Researcher: The target is a response regulator from Pseudomonadota, possibly just one domain of it: MTTNHTLLVVEDDEPKLRSIIGFLSEIVRRDIAIVSAESLTSAVSVLSSTNVVFVVVDMSIPTFDLTKDRRGGGPPQGFGGADILRFIDSETETTKSVVLTQYEEFVLRQGDMRRDPRGLEEALRSELDDRFFGVIHYAGQHGAWRQSLKEILERLALTEPI

The starting nanobody, numbered sequentially like the target, is: QVQLQESGGGLVQSGGSLRLSCAASRNISSIFFMGWYRQAPGNQRELVASIFNDGRIHYVDSVKGRFTISRDIAENTVYLQMNSLNPEDTAVYYCKGVTLERGKFTSYWGKGTQVTVSS

Folding the sequences together gives this model.
Amino acid sequence: MTTNHTLLVVEDDEPKLRSIIGFLSEIVRRDIAIVSAESLTSAVSVLSSTNVVFVVVDMSIPTFDLTKDRRGGGPPQGFGGADILRFIDSETETTKSVVLTQYEEFVLRQGDMRRDPRGLEEALRSELDDRFFGVIHYAGQHGAWRQSLKEILERLALTEPI
Amino acid sequence: QVQLQESGGGLVQSGGSLRLSCAASRNISSIFFMGWYRQAPGNQRELVASIFNDGRIHYVDSVKGRFTISRDIAENTVYLQMNSLNPEDTAVYYCKGVTLERGKFTSYWGKGTQVTVSS
């Protein structure tokens, strides 16, 4: 059973990352490695070097690790989590994804801003294929996002039975 | 838009070394991701090593400590130094480049260069 399956969490906010990893560690199948990345380049490295079956994406991540860029503010060379989703869409065939984000406003490309999770989801679904599972709003460590994420993972058979 | 040409492959004895080159048709500092992949007969193509436009480098575990990726921006070339080669490293080695422009990723592949490691 030495499978090389990976679930990737892309998040640069340490408290949020710990919260997400803690929850995933409780529910994800034991044969799936949970790996994190804090930036676009770190995420692409994992996506390119391992068999990533699922990605949890924060929309507001820097292009480079925190020591080189600021979280959540600006797109230095791209559009944060949107670029990760675009990479998944163009460079993988089976990797699935969901957005888990705490921000209310999102810039997808020059001149294209979305002001809420529903509008963000609509825009992303118009651009991406059906491997994108939608947008979940993160409203704290114990919010509804836990159940929403669990339901997606269960549909994909990525959780332990029961 | 980007042409990639590998060179430096060949036949080498186990324990030996080779240096692969990937010449790019444009400025490699503007290419988001460049990587070396390999494909043995009957297997899928797999990543070996990668270098990003910011200089960040990654290796897969099977080559870590034996292979070194580097670049020469003036020559628009990425290199793979392969040391302590063993027969399991036998494969066609491909150079891949990925550009990211205005939120669009585009991939380019070289034609490959054969590396054969004899026992």

Modeller: All structures and binding effects here are predictions from modelled interfaces, not measurements.

Researcher: What does F52Y do to the nanobody?

Modeller: It is predicted to weaken binding. In the starting design, Phe52 of CDR2 rests against the target's helical residues Thr41, Val44 and Ser45. Tyrosine adds only a hydroxyl, which may be awkward to accommodate in these surroundings, but the mutant has no reliable bound pose to confirm that. The starting design remains the incumbent.

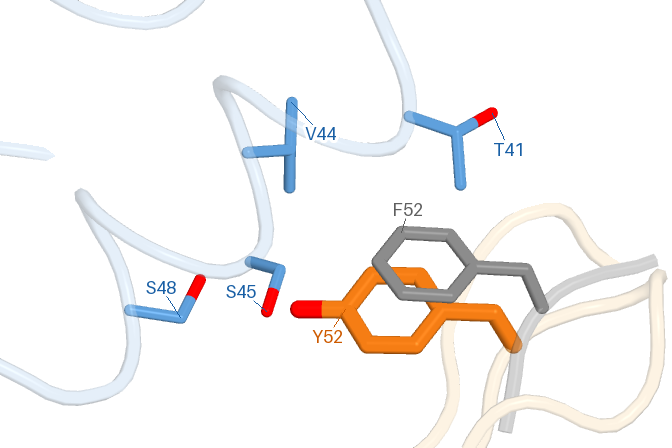
F52Y beside target Thr41, Val44, Ser45 and Ser48, with the old side chain gray, the new one orange and target residues blue. Each close-up shows one of several predicted models, with close polar atoms joined by dashes; the discussion ignores those that don't recur across predictions.

Researcher: And F52W/S107L?

Modeller: That pair is expected to hurt badly. Tryptophan puts a bulkier ring against the same helix, while leucine cannot make the hydrogen bond that Ser107, in CDR3, gives to the target's Glu91. Either could be responsible, and the mutant's placement is uncertain.

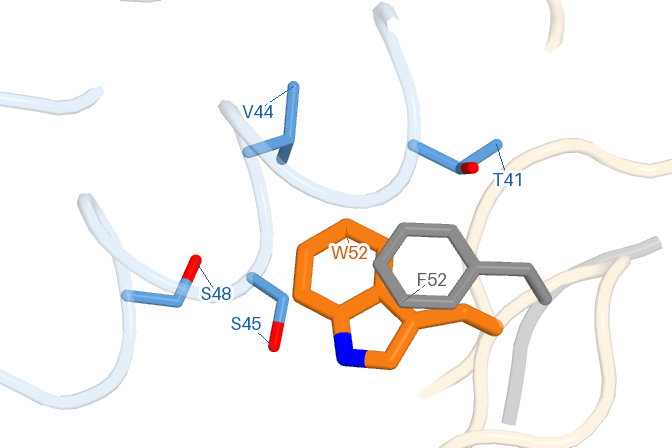
F52W with target Thr41, Val44, Ser45 and Ser48.

Researcher: What about L100V on its own?

Modeller: It is predicted to be very harmful. Leu100 in CDR3 lies against the target's Asp83. Valine is shorter and branches nearer the backbone, so it might lose reach or alter the loop. That modest contact hardly explains so large an effect, and no dependable pose emerges.

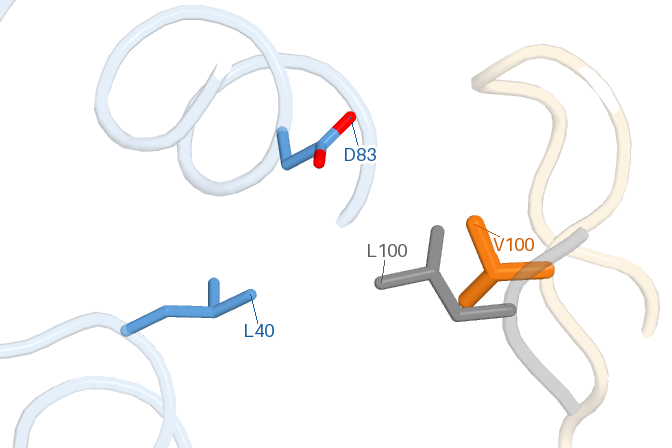
L100V near target Leu40 and Asp83.

Researcher: How does D54Y/F105N fare?

Modeller: Binding is predicted to weaken sharply. Asp54 in CDR2 touches Phe64 on a target loop, and Phe105 in CDR3 covers the target's helical Asp83, Arg86 and Phe87. The mutant adds bulk at the first site and swaps a broad ring for a small amide at the second. Their effects can't be separated.

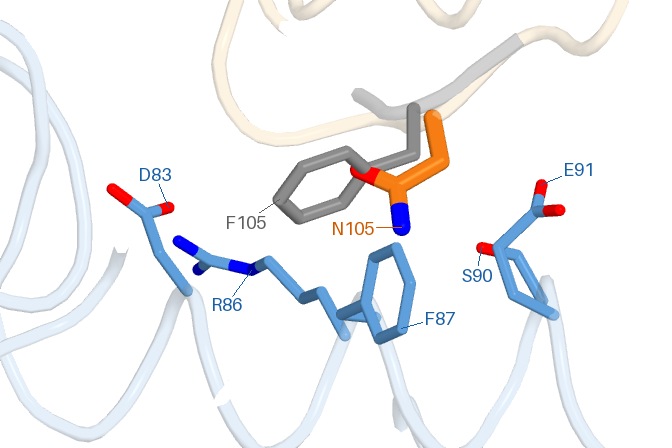
F105N overlaid on the incumbent's pose, near target Asp83, Arg86 and Phe87.

Researcher: What happens with F33Y/F52P?

Modeller: The combination is expected to hurt. Phe33 in CDR1 sits on the target's Val44, so tyrosine brings a polar group toward a hydrophobic contact. Proline removes the ring that Phe52 lays on the same helix and constrains the backbone. Both are plausible costs, though the new contacts are unresolved.

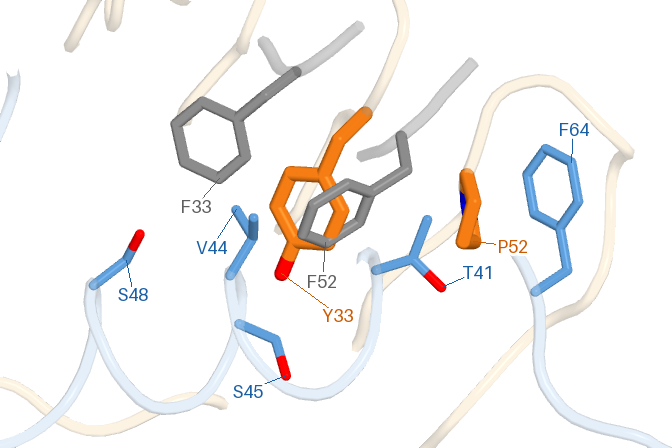
F33Y/F52P with target Thr41, Val44 and Ser45.

Researcher: And N53S/F105V?

Modeller: This mutant is predicted to be severely harmful. Asn53 in CDR2 hydrogen-bonds to the target's Gln77, which the shorter serine may not reach. Valine keeps position 105 hydrophobic but offers much less surface to the target's Arg86 and Phe87. The binder finds no convincing placement.

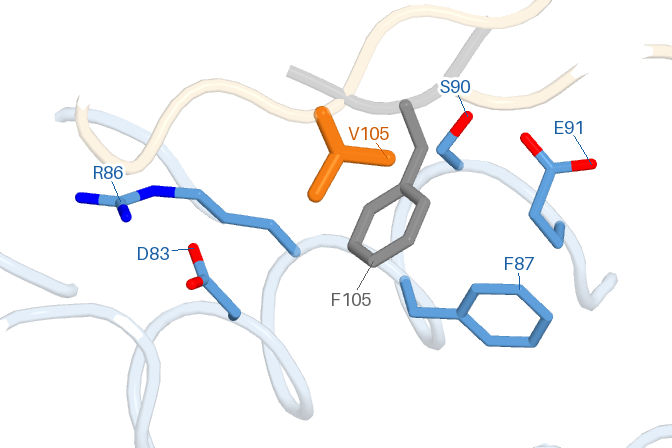
F105V facing target Asp83, Arg86 and Phe87.

Researcher: What does F105D do alone?

Modeller: It is expected to hurt greatly, and here the effect belongs to one position. Aspartate removes the aromatic ring and brings a negative charge toward the target's Asp83. It could in principle pair with the target's Arg86, but no trustworthy pose supports that. I infer that this patch needs broad packing.

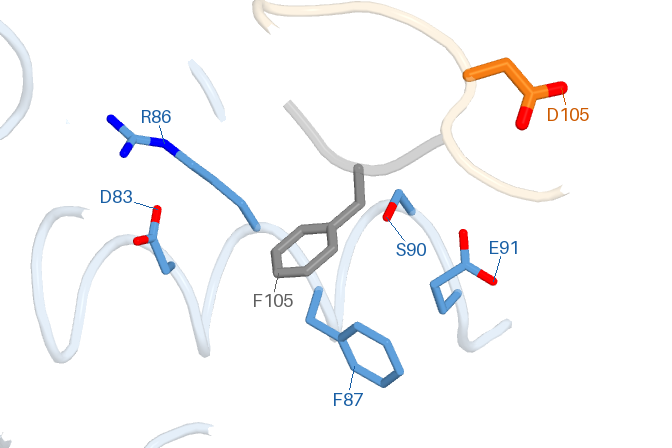
F105D overlaid on the incumbent's pose, near target Asp83, Arg86 and Phe87.

Researcher: How about L100D/F105L?

Modeller: Together they are predicted to weaken binding substantially. Aspartate at 100 could repel the target's Asp83, where leucine used to rest, and leucine at 105 lacks the flat face of phenylalanine. Both readings are tentative, since the complex is poorly defined. The starting design is still the incumbent.

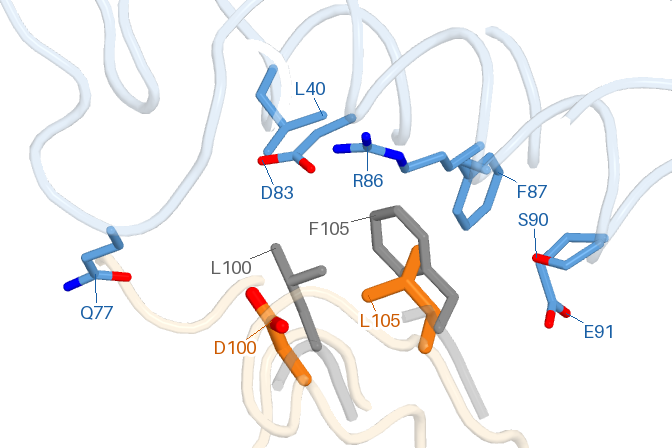
L100D/F105L overlaid on the incumbent's pose, near target Asp83, Arg86 and Phe87.

Researcher: What comes of R56G/H58F?

Modeller: It is predicted to strengthen binding, and becomes the incumbent. Both positions are in CDR2. Arg56 gives up a salt bridge to the target's Asp65, and glycine makes no lasting contact. His58 trades its hydrogen bond to the target's Ser45 for a phenyl ring lying on Ser45 and Ser49. Elsewhere, the binder's Phe52 leaves Ser45 and its Leu100 leaves Asp83.

The new packing or a freer loop may outweigh those losses, but neither substitution can take the credit alone. A salt bridge need not be worth keeping, since exposed charges are also well satisfied by water.

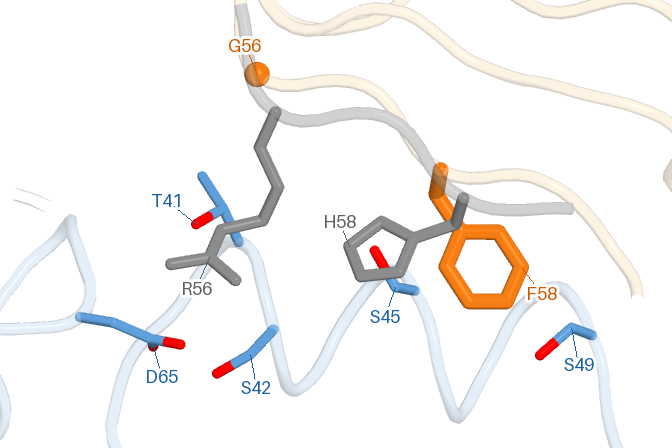
R56G/H58F with target Ser45, Ser49 and Asp65.

Researcher: What does F105W do on that background?

Modeller: It is predicted to be helpful, so it carries forward into a new incumbent. Tryptophan keeps phenylalanine's contacts with the target's Asp83, Arg86 and Phe87, and extends to Leu40 and Val44 on another helix. It also hydrogen-bonds to the backbone of Asp83, which phenylalanine's side chain cannot do. The binder's Phe52 regains Ser45 and its Leu100 regains Asp83, while Phe58 slips off Ser45.

A larger ring with a hydrogen-bond donor seems to fill this site better. That fits the poor showing of every mutant with a smaller residue here.

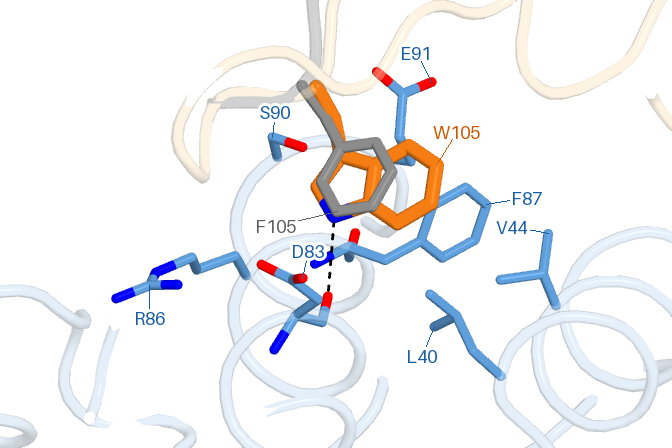
F105W among target Leu40, Val44, Asp83, Arg86 and Phe87.

Researcher: And N53Y/D54L?

Modeller: The pair is predicted to be strongly harmful. In the incumbent, Asn53 only grazes the target's Asp65, and Asp54 leans on its Phe64. Leucine might seem a natural partner for that ring, but replacing adjacent small polar residues with bulkier ones could distort the CDR2 turn. The modelled complex is too uncertain to tell.

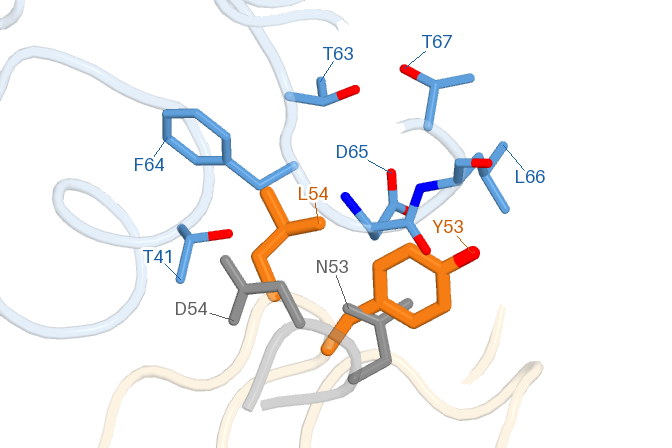
N53Y/D54L overlaid on the incumbent's pose, near target Phe64 and Asp65.

Researcher: What is the prediction for F33P/G103L?

Modeller: It is expected to hurt considerably. Proline takes away the ring resting on the target's Val44. Gly103 in CDR3 just brushes the target's Asp83 and Arg86, but glycine permits backbone shapes that leucine disfavors. Either loop could be disturbed, and no clear binding mode remains.

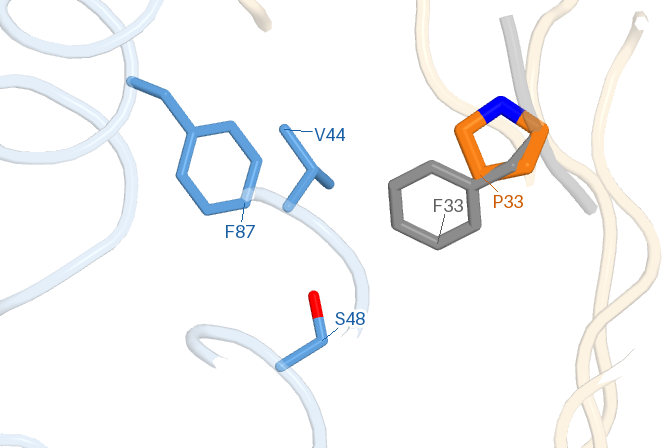
F33P overlaid on the incumbent's pose, near target Val44, Ser48 and Phe87.

Researcher: How does D54Y/S107R compare?

Modeller: It is predicted to weaken binding greatly. On paper, tyrosine could stack on the target's Phe64, and arginine could turn Ser107's hydrogen bond with the target's Glu91 into a salt bridge. Neither is supported by a credible pose. Both side chains may be too large, and the binder's Lys96 pairs with Glu91 already in the starting design.

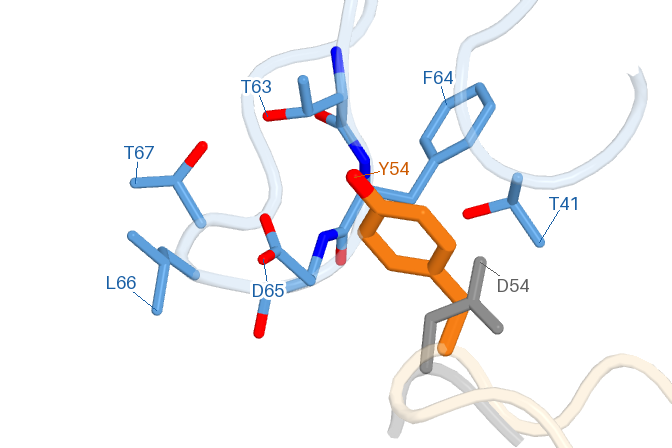
D54Y overlaid on the incumbent's pose, near target Thr41, Phe64 and Asp65.

Researcher: What about F32D/G103R?

Modeller: That is predicted to be highly harmful. Phe32 in CDR1 covers the target's Leu40, Thr41 and Val44, a largely nonpolar patch ill suited to aspartate. Arginine replaces the flexible Gly103 near both Asp83 and Arg86 of the target, so it could meet attraction or repulsion. I can't apportion the loss.

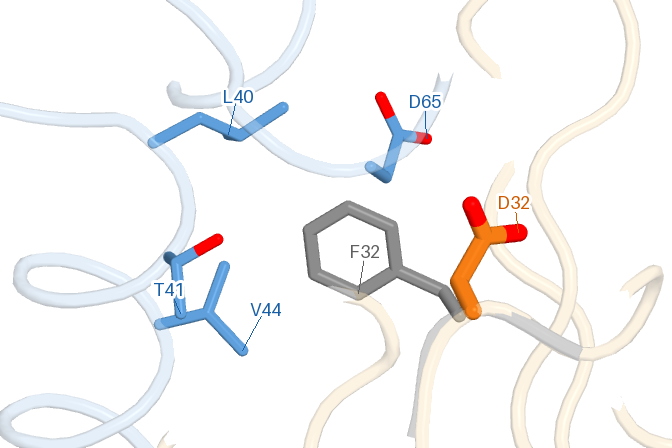
F32D overlaid on the incumbent's pose, near target Leu40, Thr41 and Val44.

Researcher: And D54A/S107I?

Modeller: They are expected to hurt markedly. Alanine offers less surface to the target's Phe64 and no polar group, while isoleucine cannot hydrogen-bond to its Glu91. The mutant's pose is unreliable, but every replacement of Ser107 so far accompanies a large predicted loss, always alongside another substitution.

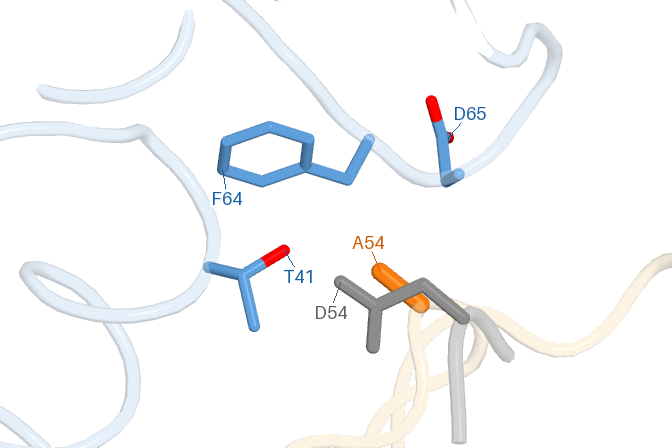
D54A overlaid on the incumbent's pose, near target Thr41, Phe64 and Asp65.

Researcher: What does F52Y/D54N do?

Modeller: It is predicted to strengthen binding, and takes over as the incumbent. Tyr52 keeps Phe52's contact with the target's Ser45, lets go of Thr41 and Val44, and hydrogen-bonds to Ser48. Asn54 stays on the target's Phe64, adds Thr41 and Asp69, and hydrogen-bonds to Asp69. Meanwhile the binder's Phe33 gains Ser48 and Phe87, and its Trp105 loses Leu40.

Asparagine keeps aspartate's size without the charge, which probably eases the approach to Asp69. F52Y alone is predicted to be harmful in the starting design, so its value may depend on Asn54 or the substitutions already adopted. It is also possible that Asn54 supplies the whole gain.

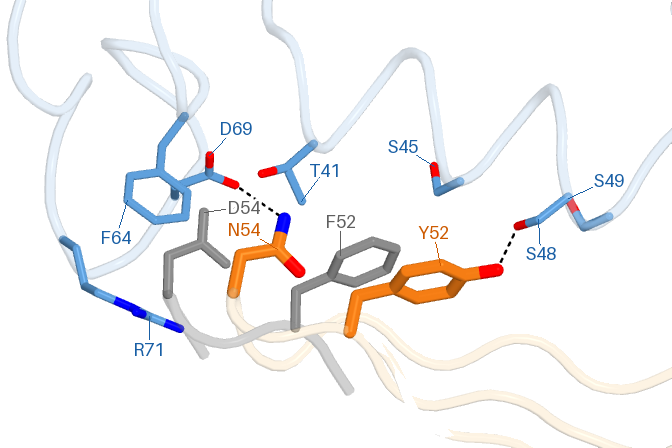
F52Y/D54N with target Thr41, Ser45, Ser48, Phe64 and Asp69.

Researcher: And F33W/L100F?

Modeller: That mutant is predicted to be very harmful. Phe33 now nestles against the target's Val44, Ser48 and Phe87, where tryptophan may not fit. Phenylalanine at 100 puts a rigid ring where leucine meets the target's Asp83. Crowding is a reasonable guess, with no settled pose to verify it.

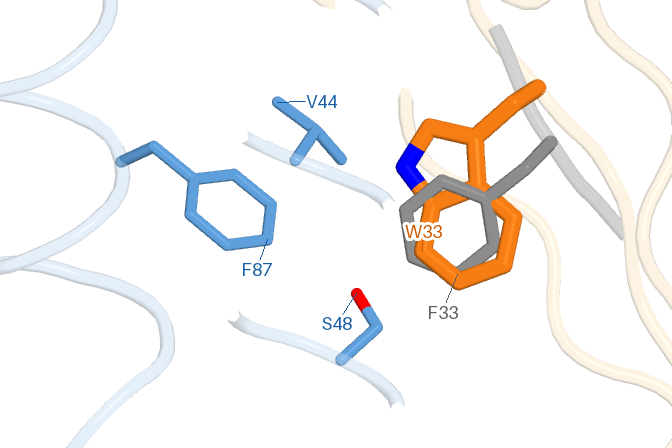
F33W beside target Val44, Ser48 and Phe87.

Researcher: Which design comes out best overall?

Modeller: The incumbent, carrying F52Y/D54N/R56G/H58F/F105W. It has a confidently modelled interface and is predicted to bind far better than the starting design. Its sequence is: QVQLQESGGGLVQSGGSLRLSCAASRNISSIFFMGWYRQAPGNQRELVASIYNNGGIFYVDSVKGRFTISRDIAENTVYLQMNSLNPEDTAVYYCKGVTLERGKWTSYWGKGTQVTVSS

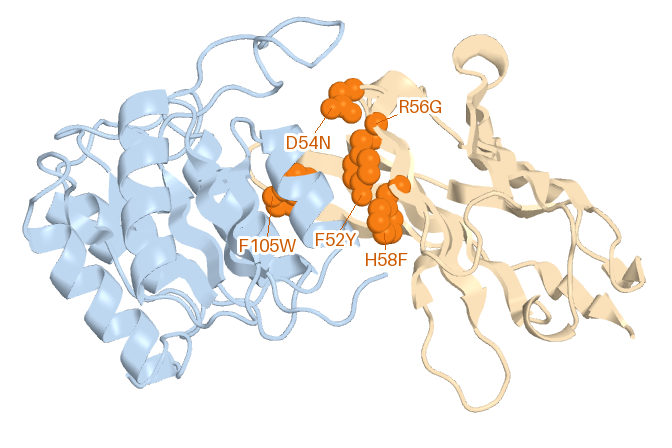
The final complex, with the target pale blue, the binder pale orange and side chains that differ from the start as orange spheres.

Researcher: What does this target want from a binder?

Modeller: The predictions favor aromatic cover for its helices. Binder Phe32 lies on Leu40, Thr41 and Val44, Phe33 bridges Val44, Ser48 and Phe87, and Phe58 rests on Ser49 alongside framework Leu47. Trp105, the only gain traced to a single substitution, spans Val44, Asp83, Arg86 and Phe87, with Leu100 also on Asp83.

Around that core, they favor well-placed polar groups: binder Tyr52 for the target's Ser48, a compact, neutral Asn54 for its Asp69, and Lys96 with Ser107 for its Glu91. Binder Asn53 shares a backbone hydrogen bond with target Arg71. The salt bridge from position 56 appears dispensable, and the binder's own Arg71 remains near the target's Arg70, a possible source of repulsion.

They disfavor a small or acidic residue at 105 and valine at 100. Less certainly, because the evidence comes from paired substitutions, they argue against replacing Phe32, Phe33, Gly103 or Ser107, putting tryptophan or proline at 52, or placing bulky or nonpolar side chains at 53 and 54.